# Side-chain swaps in a nanobody against Cgi121

The starting design is a nanobody (VHH) with no reliably modelled position on its target, the EKC/KEOPS complex subunit Cgi121 of *Schizosaccharomyces pombe*.

Target sequence: MILPLFPETQVHVFVYENVSNCAAIHEQLISQNPIYDYAFLDAATILYKKQVYSAIIRALEDRRDEQMKTKTIHSEVILSLSPKTEISSAFRQFSMTKKSKNIVVVKIDSKLTEEEEFERLDKLVEGNRVEFSDEELQKLIDFKVLKKNYKLDPSTLENPLASILSSIALRGYS

Starting design: QVQLVESGGGLVQAGGSLRLSCAASGRTFSSYAMAWFRRAPGKEREFVAAISFRGGSTFYTDSVKGRFTISRDHAKNTVSLQMNSLRPEDTAVYYCAAEPGYSLFDTASEYDYWGQGTRVTVSA

Computed backbone of the complex, before any changes:
Amino acid sequence: MILPLFPETQVHVFVYENVSNCAAIHEQLISQNPIYDYAFLDAATILYKKQVYSAIIRALEDRRDEQMKTKTIHSEVILSLSPKTEISSAFRQFSMTKKSKNIVVVKIDSKLTEEEEFERLDKLVEGNRVEFSDEELQKLIDFKVLKKNYKLDPSTLENPLASILSSIALRGYS
Amino acid sequence: QVQLVESGGGLVQAGGSLRLSCAASGRTFSSYAMAWFRRAPGKEREFVAAISFRGGSTFYTDSVKGRFTISRDHAKNTVSLQMNSLRPEDTAVYYCAAEPGYSLFDTASEYDYWGQGTRVTVSA
Repeated sequence: MILPLFPETQVHVFVYENVSNCAAIHEQLISQNPIYDYAFLDAATILYKKQVYSAIIRALEDRRDEQMKTKTIHSEVILSLSPKTEISSAFRQFSMTKKSKNIVVVKIDSKLTEEEEFERLDKLVEGNRVEFSDEELQKLIDFKVLKKNYKLDPSTLENPLASILSSIALRGYS
Repeated sequence: QVQLVESGGGLVQAGGSLRLSCAASGRTFSSYAMAWFRRAPGKEREFVAAISFRGGSTFYTDSVKGRFTISRDHAKNTVSLQMNSLRPEDTAVYYCAAEPGYSLFDTASEYDYWGQGTRVTVSA
């Protein structure tokens, strides 16, 4: 996918359910294996496509403006999901863990078509690919986790999208 | 609930200028990306310009680059489109649109909130 603001940057987003090897993937991420150069997110934290795209756009704007806080664009996407500025907190809240069951995987600066990138990623992830859609994401979300991560109260739970996106947009201005 | 009201349309001669304004109501509006679209008679709605919440990220369709400038005023809760060097081809109804967060898409279906439109007519 090409974002209009970043026409030279190809982005792919994949969703996997019932992933059996998150512990093995996590070990490779800790080892900084370049084959695993993706953002691996816990799908329990992601309710909307716009949530992911807003984090990607913020990360890309911060890279363009030389305001990145992390070493890679993929780690910057993880930070950009968080309403808080602390890097370690963002990773604890949004990254895939050894115990994750469903994941969202982001590739930025891809030189491959979506299908070519999927073929590469599918060798790394032992799970079932599903569509990146609000319908599929809603099946995988943990609303207790979402509420906690974004401090949603009863008045925002009916329409959480605007509150979540505001948190992503306004991080650093509180 | 976000409500958008456009103003500033009218009749202008080719080479002239107009400034469109979009007034927004709603406490959360400051976190919305804003865009202008237009629809010429007999044509589909097309993207004109967009601006991010931070105001530092703007982009334009090729046909208006260098002539149109999108800006926002957080204190007044407005977004504006300064239109210079107007051409008859710019004749259209201009619509303000809003999208929560950083999502800057040039596709009309990605925008949840729309104004009613303001007519711009550029005479030869």

All structures and binding outcomes here are computed, not measured. Numbering is sequential along each chain, without an antibody scheme. Swaps are always in the binder, and each variant is compared with the parent sequence, the best design up to that point.

## Ser31→Gly, Phe53→Trp, Ser103→Ala

These swaps fall in the binding loops CDR1, CDR2 and CDR3 respectively, where the old residues have no dependable contacts. Predicted binding is improved, and all three carry forward.

The nanobody now settles with Trp53 against target Ala169, Leu170 and Tyr173. Gly31 grazes the first two, and Ala103 has no consistent partner. The larger ring may help by covering this nonpolar patch, though its effect is not isolated.

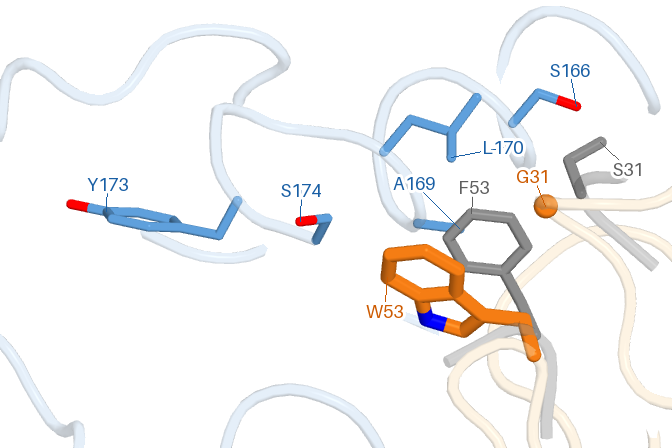
Phe53→Trp and Ser31→Gly near target Ala169, Leu170 and Tyr173, with old side chains gray, new ones orange and target residues blue. The close-ups each come from a single predicted structure, whose polar contacts are dashed; the description keeps to bonds found in a majority of the models.

## Tyr102→Trp, Phe105→Trp

In CDR3, Tyr102 lies against target Ser54, Ile57, Arg58, Glu61 and Ala169, and Phe105 against target Tyr53. The variant comes out far behind in the prediction and is dropped. No reliable pose remains, perhaps because one or both tryptophans are too bulky.

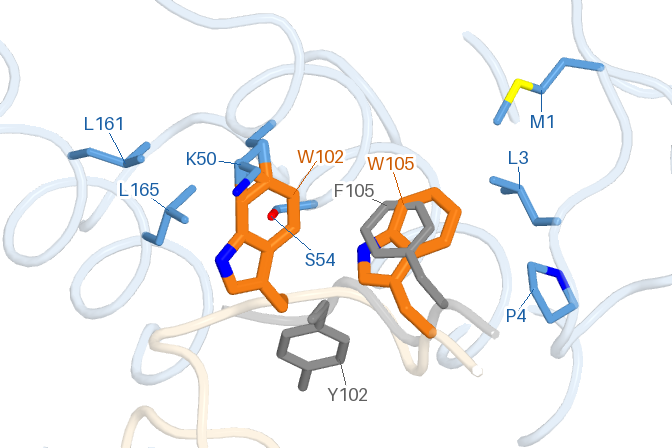
Tyr102→Trp and Phe105→Trp with target Pro4, Lys50, Ser54 and Leu165.

## Arg27→Phe, Phe59→Ile, Asp106→Asn

Arg27 in CDR1 has no lasting contact, Phe59 in CDR2 covers target Pro4 and Leu5, and Asp106 in CDR3 meets that same proline. Predicted binding is essentially unchanged, so the parent sequence stays.

Ile59 keeps both partners, suggesting that another hydrophobic side chain can serve here. Asn106 only brushes the proline, and Phe27 remains unengaged.

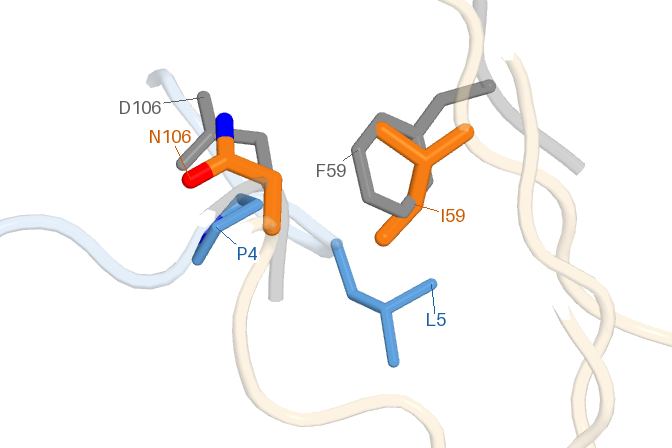
Phe59→Ile and Asp106→Asn beside target Pro4 and Leu5.

## Ser30→Lys, Ala50→Ser

Ser30 in CDR1 skims target Leu170, while Ala50 in CDR2 makes no regular contact. The prediction puts this variant about level, and it is not kept. Lys30 rests more fully on the leucine, apparently to little effect, and Ser50 finds no partner.

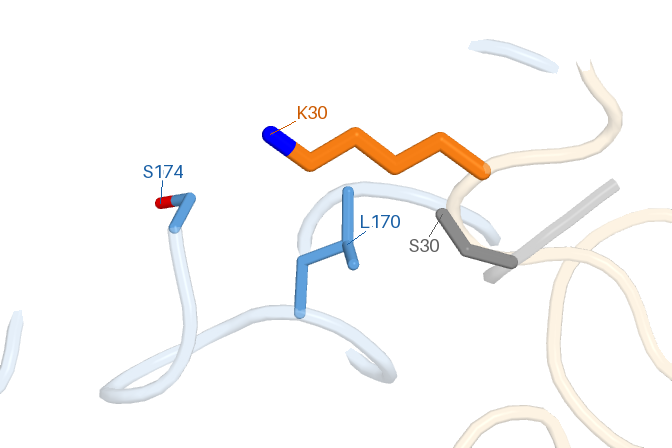
Ser30→Lys beside target Leu170 and Ser174.

## Ser30→Lys, Ala50→Thr

Again, Ser30 starts in light contact with target Leu170, and Ala50 with nothing steady. This variant is predicted to bind much more tightly and becomes the parent sequence.

Lys30 lies on the leucine as before, Thr50 grazes target Leu5, and Phe105 gains target Leu3. Only threonine's extra methyl group separates this variant from the preceding one. Its faint contact hardly explains the gain; the branched side chain may steady the neighboring loops.

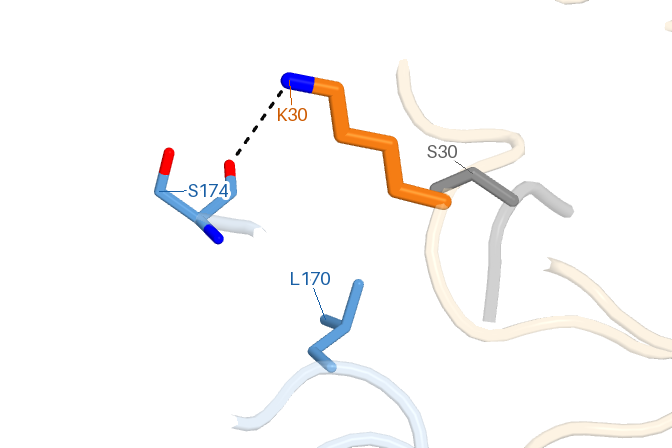
Ser30→Lys with target Leu170 and Ser174.

## Gly56→Glu

Gly56 in CDR2 makes a backbone hydrogen bond to target Arg64. Predicted binding is reduced, and the glycine stays.

Glu56 preserves the bond but puts a negative charge near target Glu61 and Asp65, making repulsion the likely cause. Trp53 also loses contact with target Tyr173.

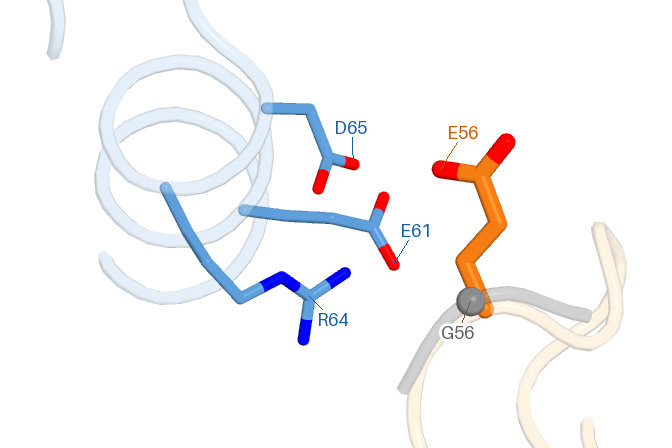
Gly56→Glu among target Glu61, Arg64 and Asp65.

## Gly56→Gln, Ser57→Tyr, Gly101→Lys, Tyr102→Lys

Gly56 and Ser57 hydrogen-bond to target Arg64, and Ser57 and the well-packed Tyr102 to target Glu61. Gly101 skims target Leu165, Ser166 and Ala169. Predicted binding is greatly reduced, and none of the swaps is kept.

The binder has no convincing placement. Crowding at three formerly small positions or loss of the Tyr102 ring could be responsible.

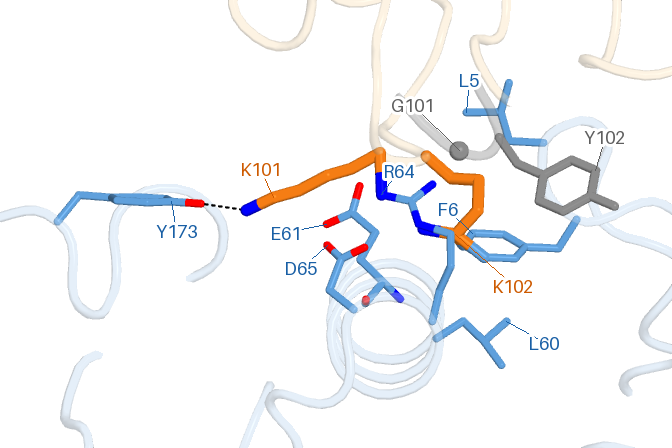
Tyr102→Lys and Gly101→Lys near target Leu5, Glu61 and Asp65, with the old binder overlaid on the new pose.

## Gly31→Ser, Thr50→Ala, Phe105→Tyr

Gly31 brushes target Ser166, Ala169 and Leu170, Thr50 grazes target Leu5, and Phe105 sits on target Met1, Leu3 and Tyr53. The variant falls far behind in the prediction and is set aside.

Ser31 gains a hydrogen bond to target Ser166, but Ala50 makes no stable contact and Tyr105 shifts to target Lys50. Given its earlier effect, losing Thr50 is a plausible cause, though the other swaps may contribute.

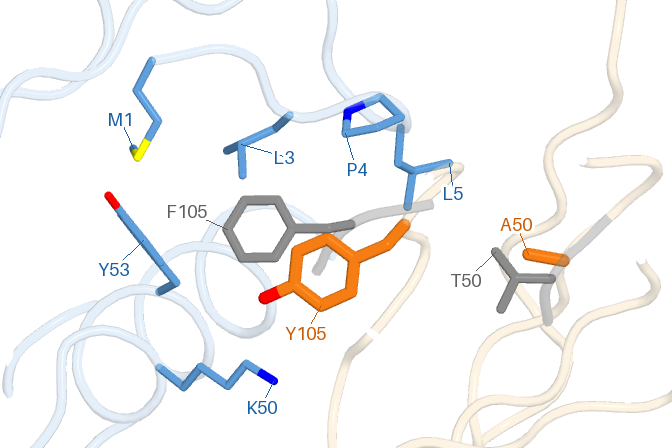
Phe105→Tyr and Thr50→Ala with target Met1, Leu5, Lys50 and Tyr53.

## Arg27→Phe, Gly56→Ser, Leu104→Val, Asp106→Asn

Arg27 and Asp106 lack steady partners, Gly56 bonds to target Arg64, and Leu104 in CDR3 leans on target Lys50 and Tyr53. The prediction is for tighter binding, and all four swaps carry forward.

Ser56 keeps the backbone bond and adds a hydrogen bond to target Glu61. Val104 retains both partners, Asn106 meets target Pro4, and Phe27 stays unengaged. A neutral hydroxyl at 56 probably suits the acidic surroundings, but it cannot be credited alone.

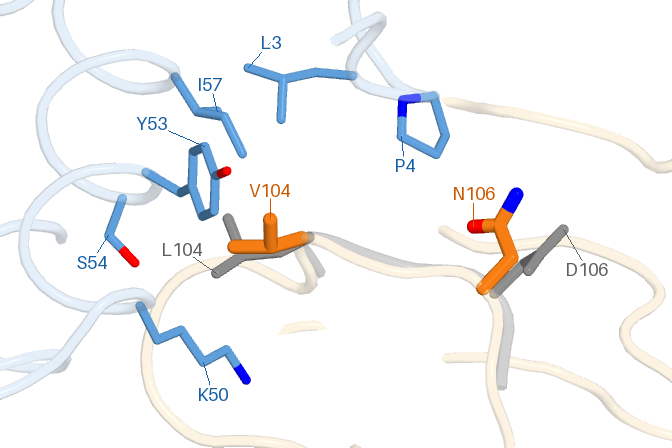
Leu104→Val and Asp106→Asn near target Pro4, Lys50 and Tyr53.

## Phe27→Arg, Ala35→Gly, Val104→Ile, Phe105→Tyr

Phe27 and Ala35 in CDR1 have no persistent contacts. Val104 touches target Lys50 and Tyr53, and Phe105 target Met1 and Tyr53. This set comes out ahead in the prediction and is adopted.

Ile104 holds the same partners, Tyr105 adds target Lys50, and neither Arg27 nor Gly35 engages. Fuller CDR3 packing may explain the gain. Tyr105 is evidently tolerated in this background, which retains Thr50.

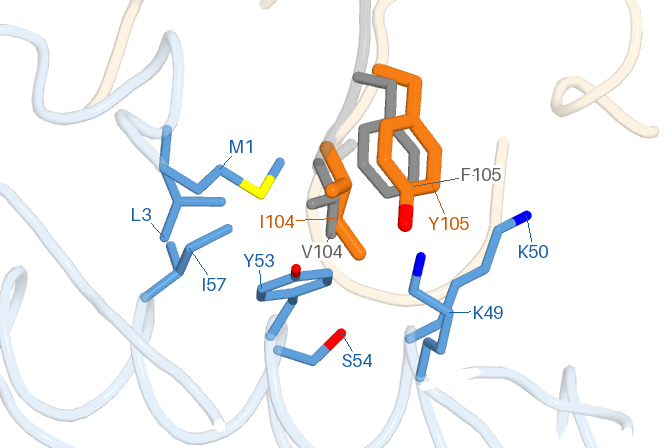
Val104→Ile and Phe105→Tyr beside target Met1, Lys50 and Tyr53.

## Gly31→His, Trp53→Phe, Arg54→Tyr, Tyr102→Asn

Gly31 and Trp53 sit by target Leu170. Arg54 in CDR2 forms salt bridges with target Glu61, Asp62 and Asp65, while Tyr102 lies along the same helix. Much weaker binding is predicted, so the parent sequence stands.

No trustworthy pose emerges, plausibly because the charge pairing and the central ring disappear together.

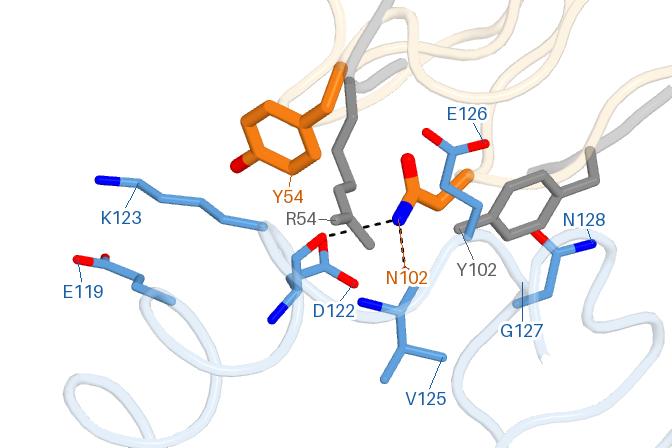
Tyr102→Asn and Arg54→Tyr near target Asp122, Lys123 and Glu126, with the old binder overlaid on the new pose.

## Trp53→Ala, Phe59→Met, Gly101→Thr, Tyr105→Trp

Trp53 covers target Leu170, Phe59 target Pro4, and Tyr105 target Met1, Lys50 and Tyr53. Gly101 skims the helix around target Ser166. Predicted binding is sharply reduced, and the variant is discarded.

Met59 keeps the proline and Thr101 hydrogen-bonds to target Ser54, but Ala53 scarcely reaches its patch and Trp105 moves to target Pro4. Arg54 loses its salt bridge to target Asp65. Together, the size changes appear to disturb the fit across the interface.

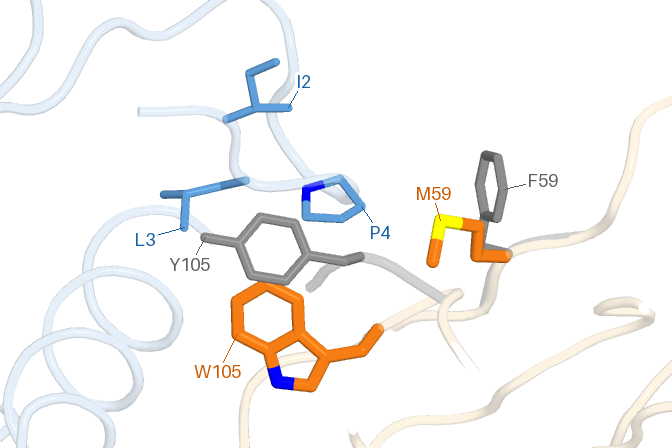
Tyr105→Trp and Phe59→Met near target Ile2, Leu3 and Pro4, with the old binder overlaid on the new pose.

## Ser57→Ala, Thr58→Ile, Glu99→Val, Ser109→Asp

Ser57 hydrogen-bonds to target Glu61 and Arg64, and Thr58 brushes target Leu5. Glu99 and Ser109 in CDR3 have no regular partners. The variant edges slightly ahead in the prediction and becomes the parent sequence.

Ala57 nestles against target Leu5 and Glu61, with a backbone hydrogen bond to the latter. Ile58 makes only glancing contacts, and Val99 and Asp109 none that last. The new packing may just outweigh the lost hydroxyl.

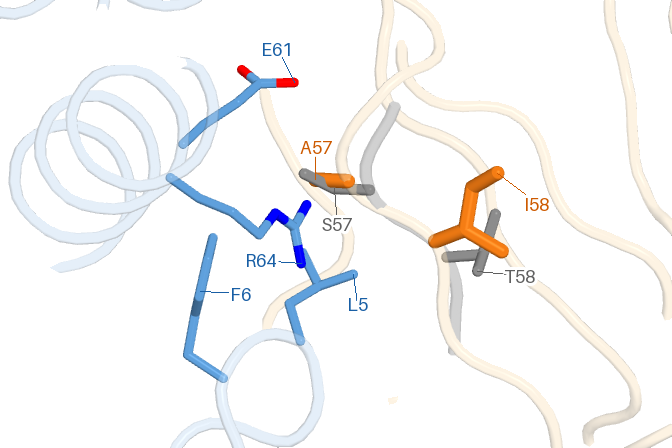
Ser57→Ala and Thr58→Ile with target Leu5, Phe6, Glu61 and Arg64.

## Trp53→Ile, Phe59→Leu, Tyr102→Asn

Trp53 rests on target Leu170, and Phe59 on target Pro4 and Leu5. Tyr102 spans target Leu5, Ser54, Ile57, Arg58, Glu61 and Ala169. This variant is predicted to bind far more weakly and is not retained.

Ile53 still covers its patch, but Leu59 keeps only the proline and Asn102 only target Ile57. The lost tyrosine packing is the likeliest cause.

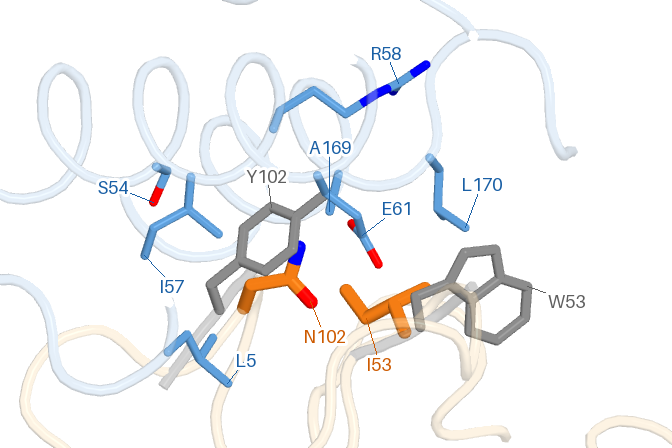
Tyr102→Asn and Trp53→Ile near target Ile57, Glu61, Ala169 and Leu170.

## Ala57→Asp, Phe59→Trp, Tyr102→Leu

All three old residues touch target Leu5, and Ala57 and Tyr102 also hydrogen-bond to target Glu61. The prediction leaves this variant far behind, and the parent sequence stays.

There is no dependable pose to inspect. Asp57 may repel the glutamate, Trp59 may crowd its site, and Leu102 cannot replace tyrosine's hydrogen bond.

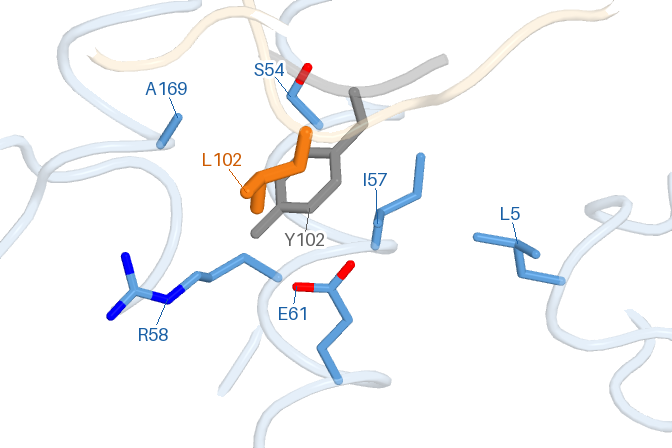
Tyr102→Leu among target Leu5, Ile57, Arg58 and Glu61.

## The resulting design

The best design overall is the variant that introduces Ala57, Ile58, Val99 and Asp109. It has a confidently modelled interface and is predicted to bind far more tightly than the start.

Final sequence: QVQLVESGGGLVQAGGSLRLSCAASGRTFKGYAMGWFRRAPGKEREFVATISWRGSAIFYTDSVKGRFTISRDHAKNTVSLQMNSLRPEDTAVYYCAAVPGYAIYNTADEYDYWGQGTRVTVSA

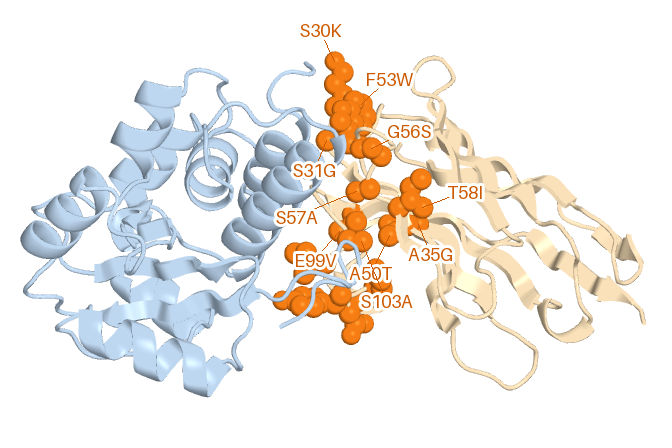
The final complex, with the target pale blue, the binder pale orange and side chains that differ from the start as orange spheres.

## What Cgi121 wants from a binder

The predictions favor tyrosine at binder position 102, lying across the helix from target Ser54 to Glu61 and hydrogen-bonding to that glutamate. Every variant replacing it falls far behind, although none replaces it alone. Nearby, the acidic patch of target Glu61, Asp62 and Asp65 is met by positive Arg54 and the small hydrogen-bond donors Ser52 and Ser56.

Around this center, the favored designs supply nonpolar packing: Trp53 and the long chain of Lys30 on target Leu170, Ala57 and a hydrophobic residue at 59 on the loop carrying target Pro4 and Leu5, and Ile104 and Tyr105 on target Tyr53. At binder position 50, threonine is strongly preferred to serine despite little direct contact.

The predictions argue against a negative charge at binder position 56 and, less certainly, at 57. Enlarging Gly31 or Gly101, or placing tryptophan at 105, also looks risky, though that evidence comes only from combined swaps.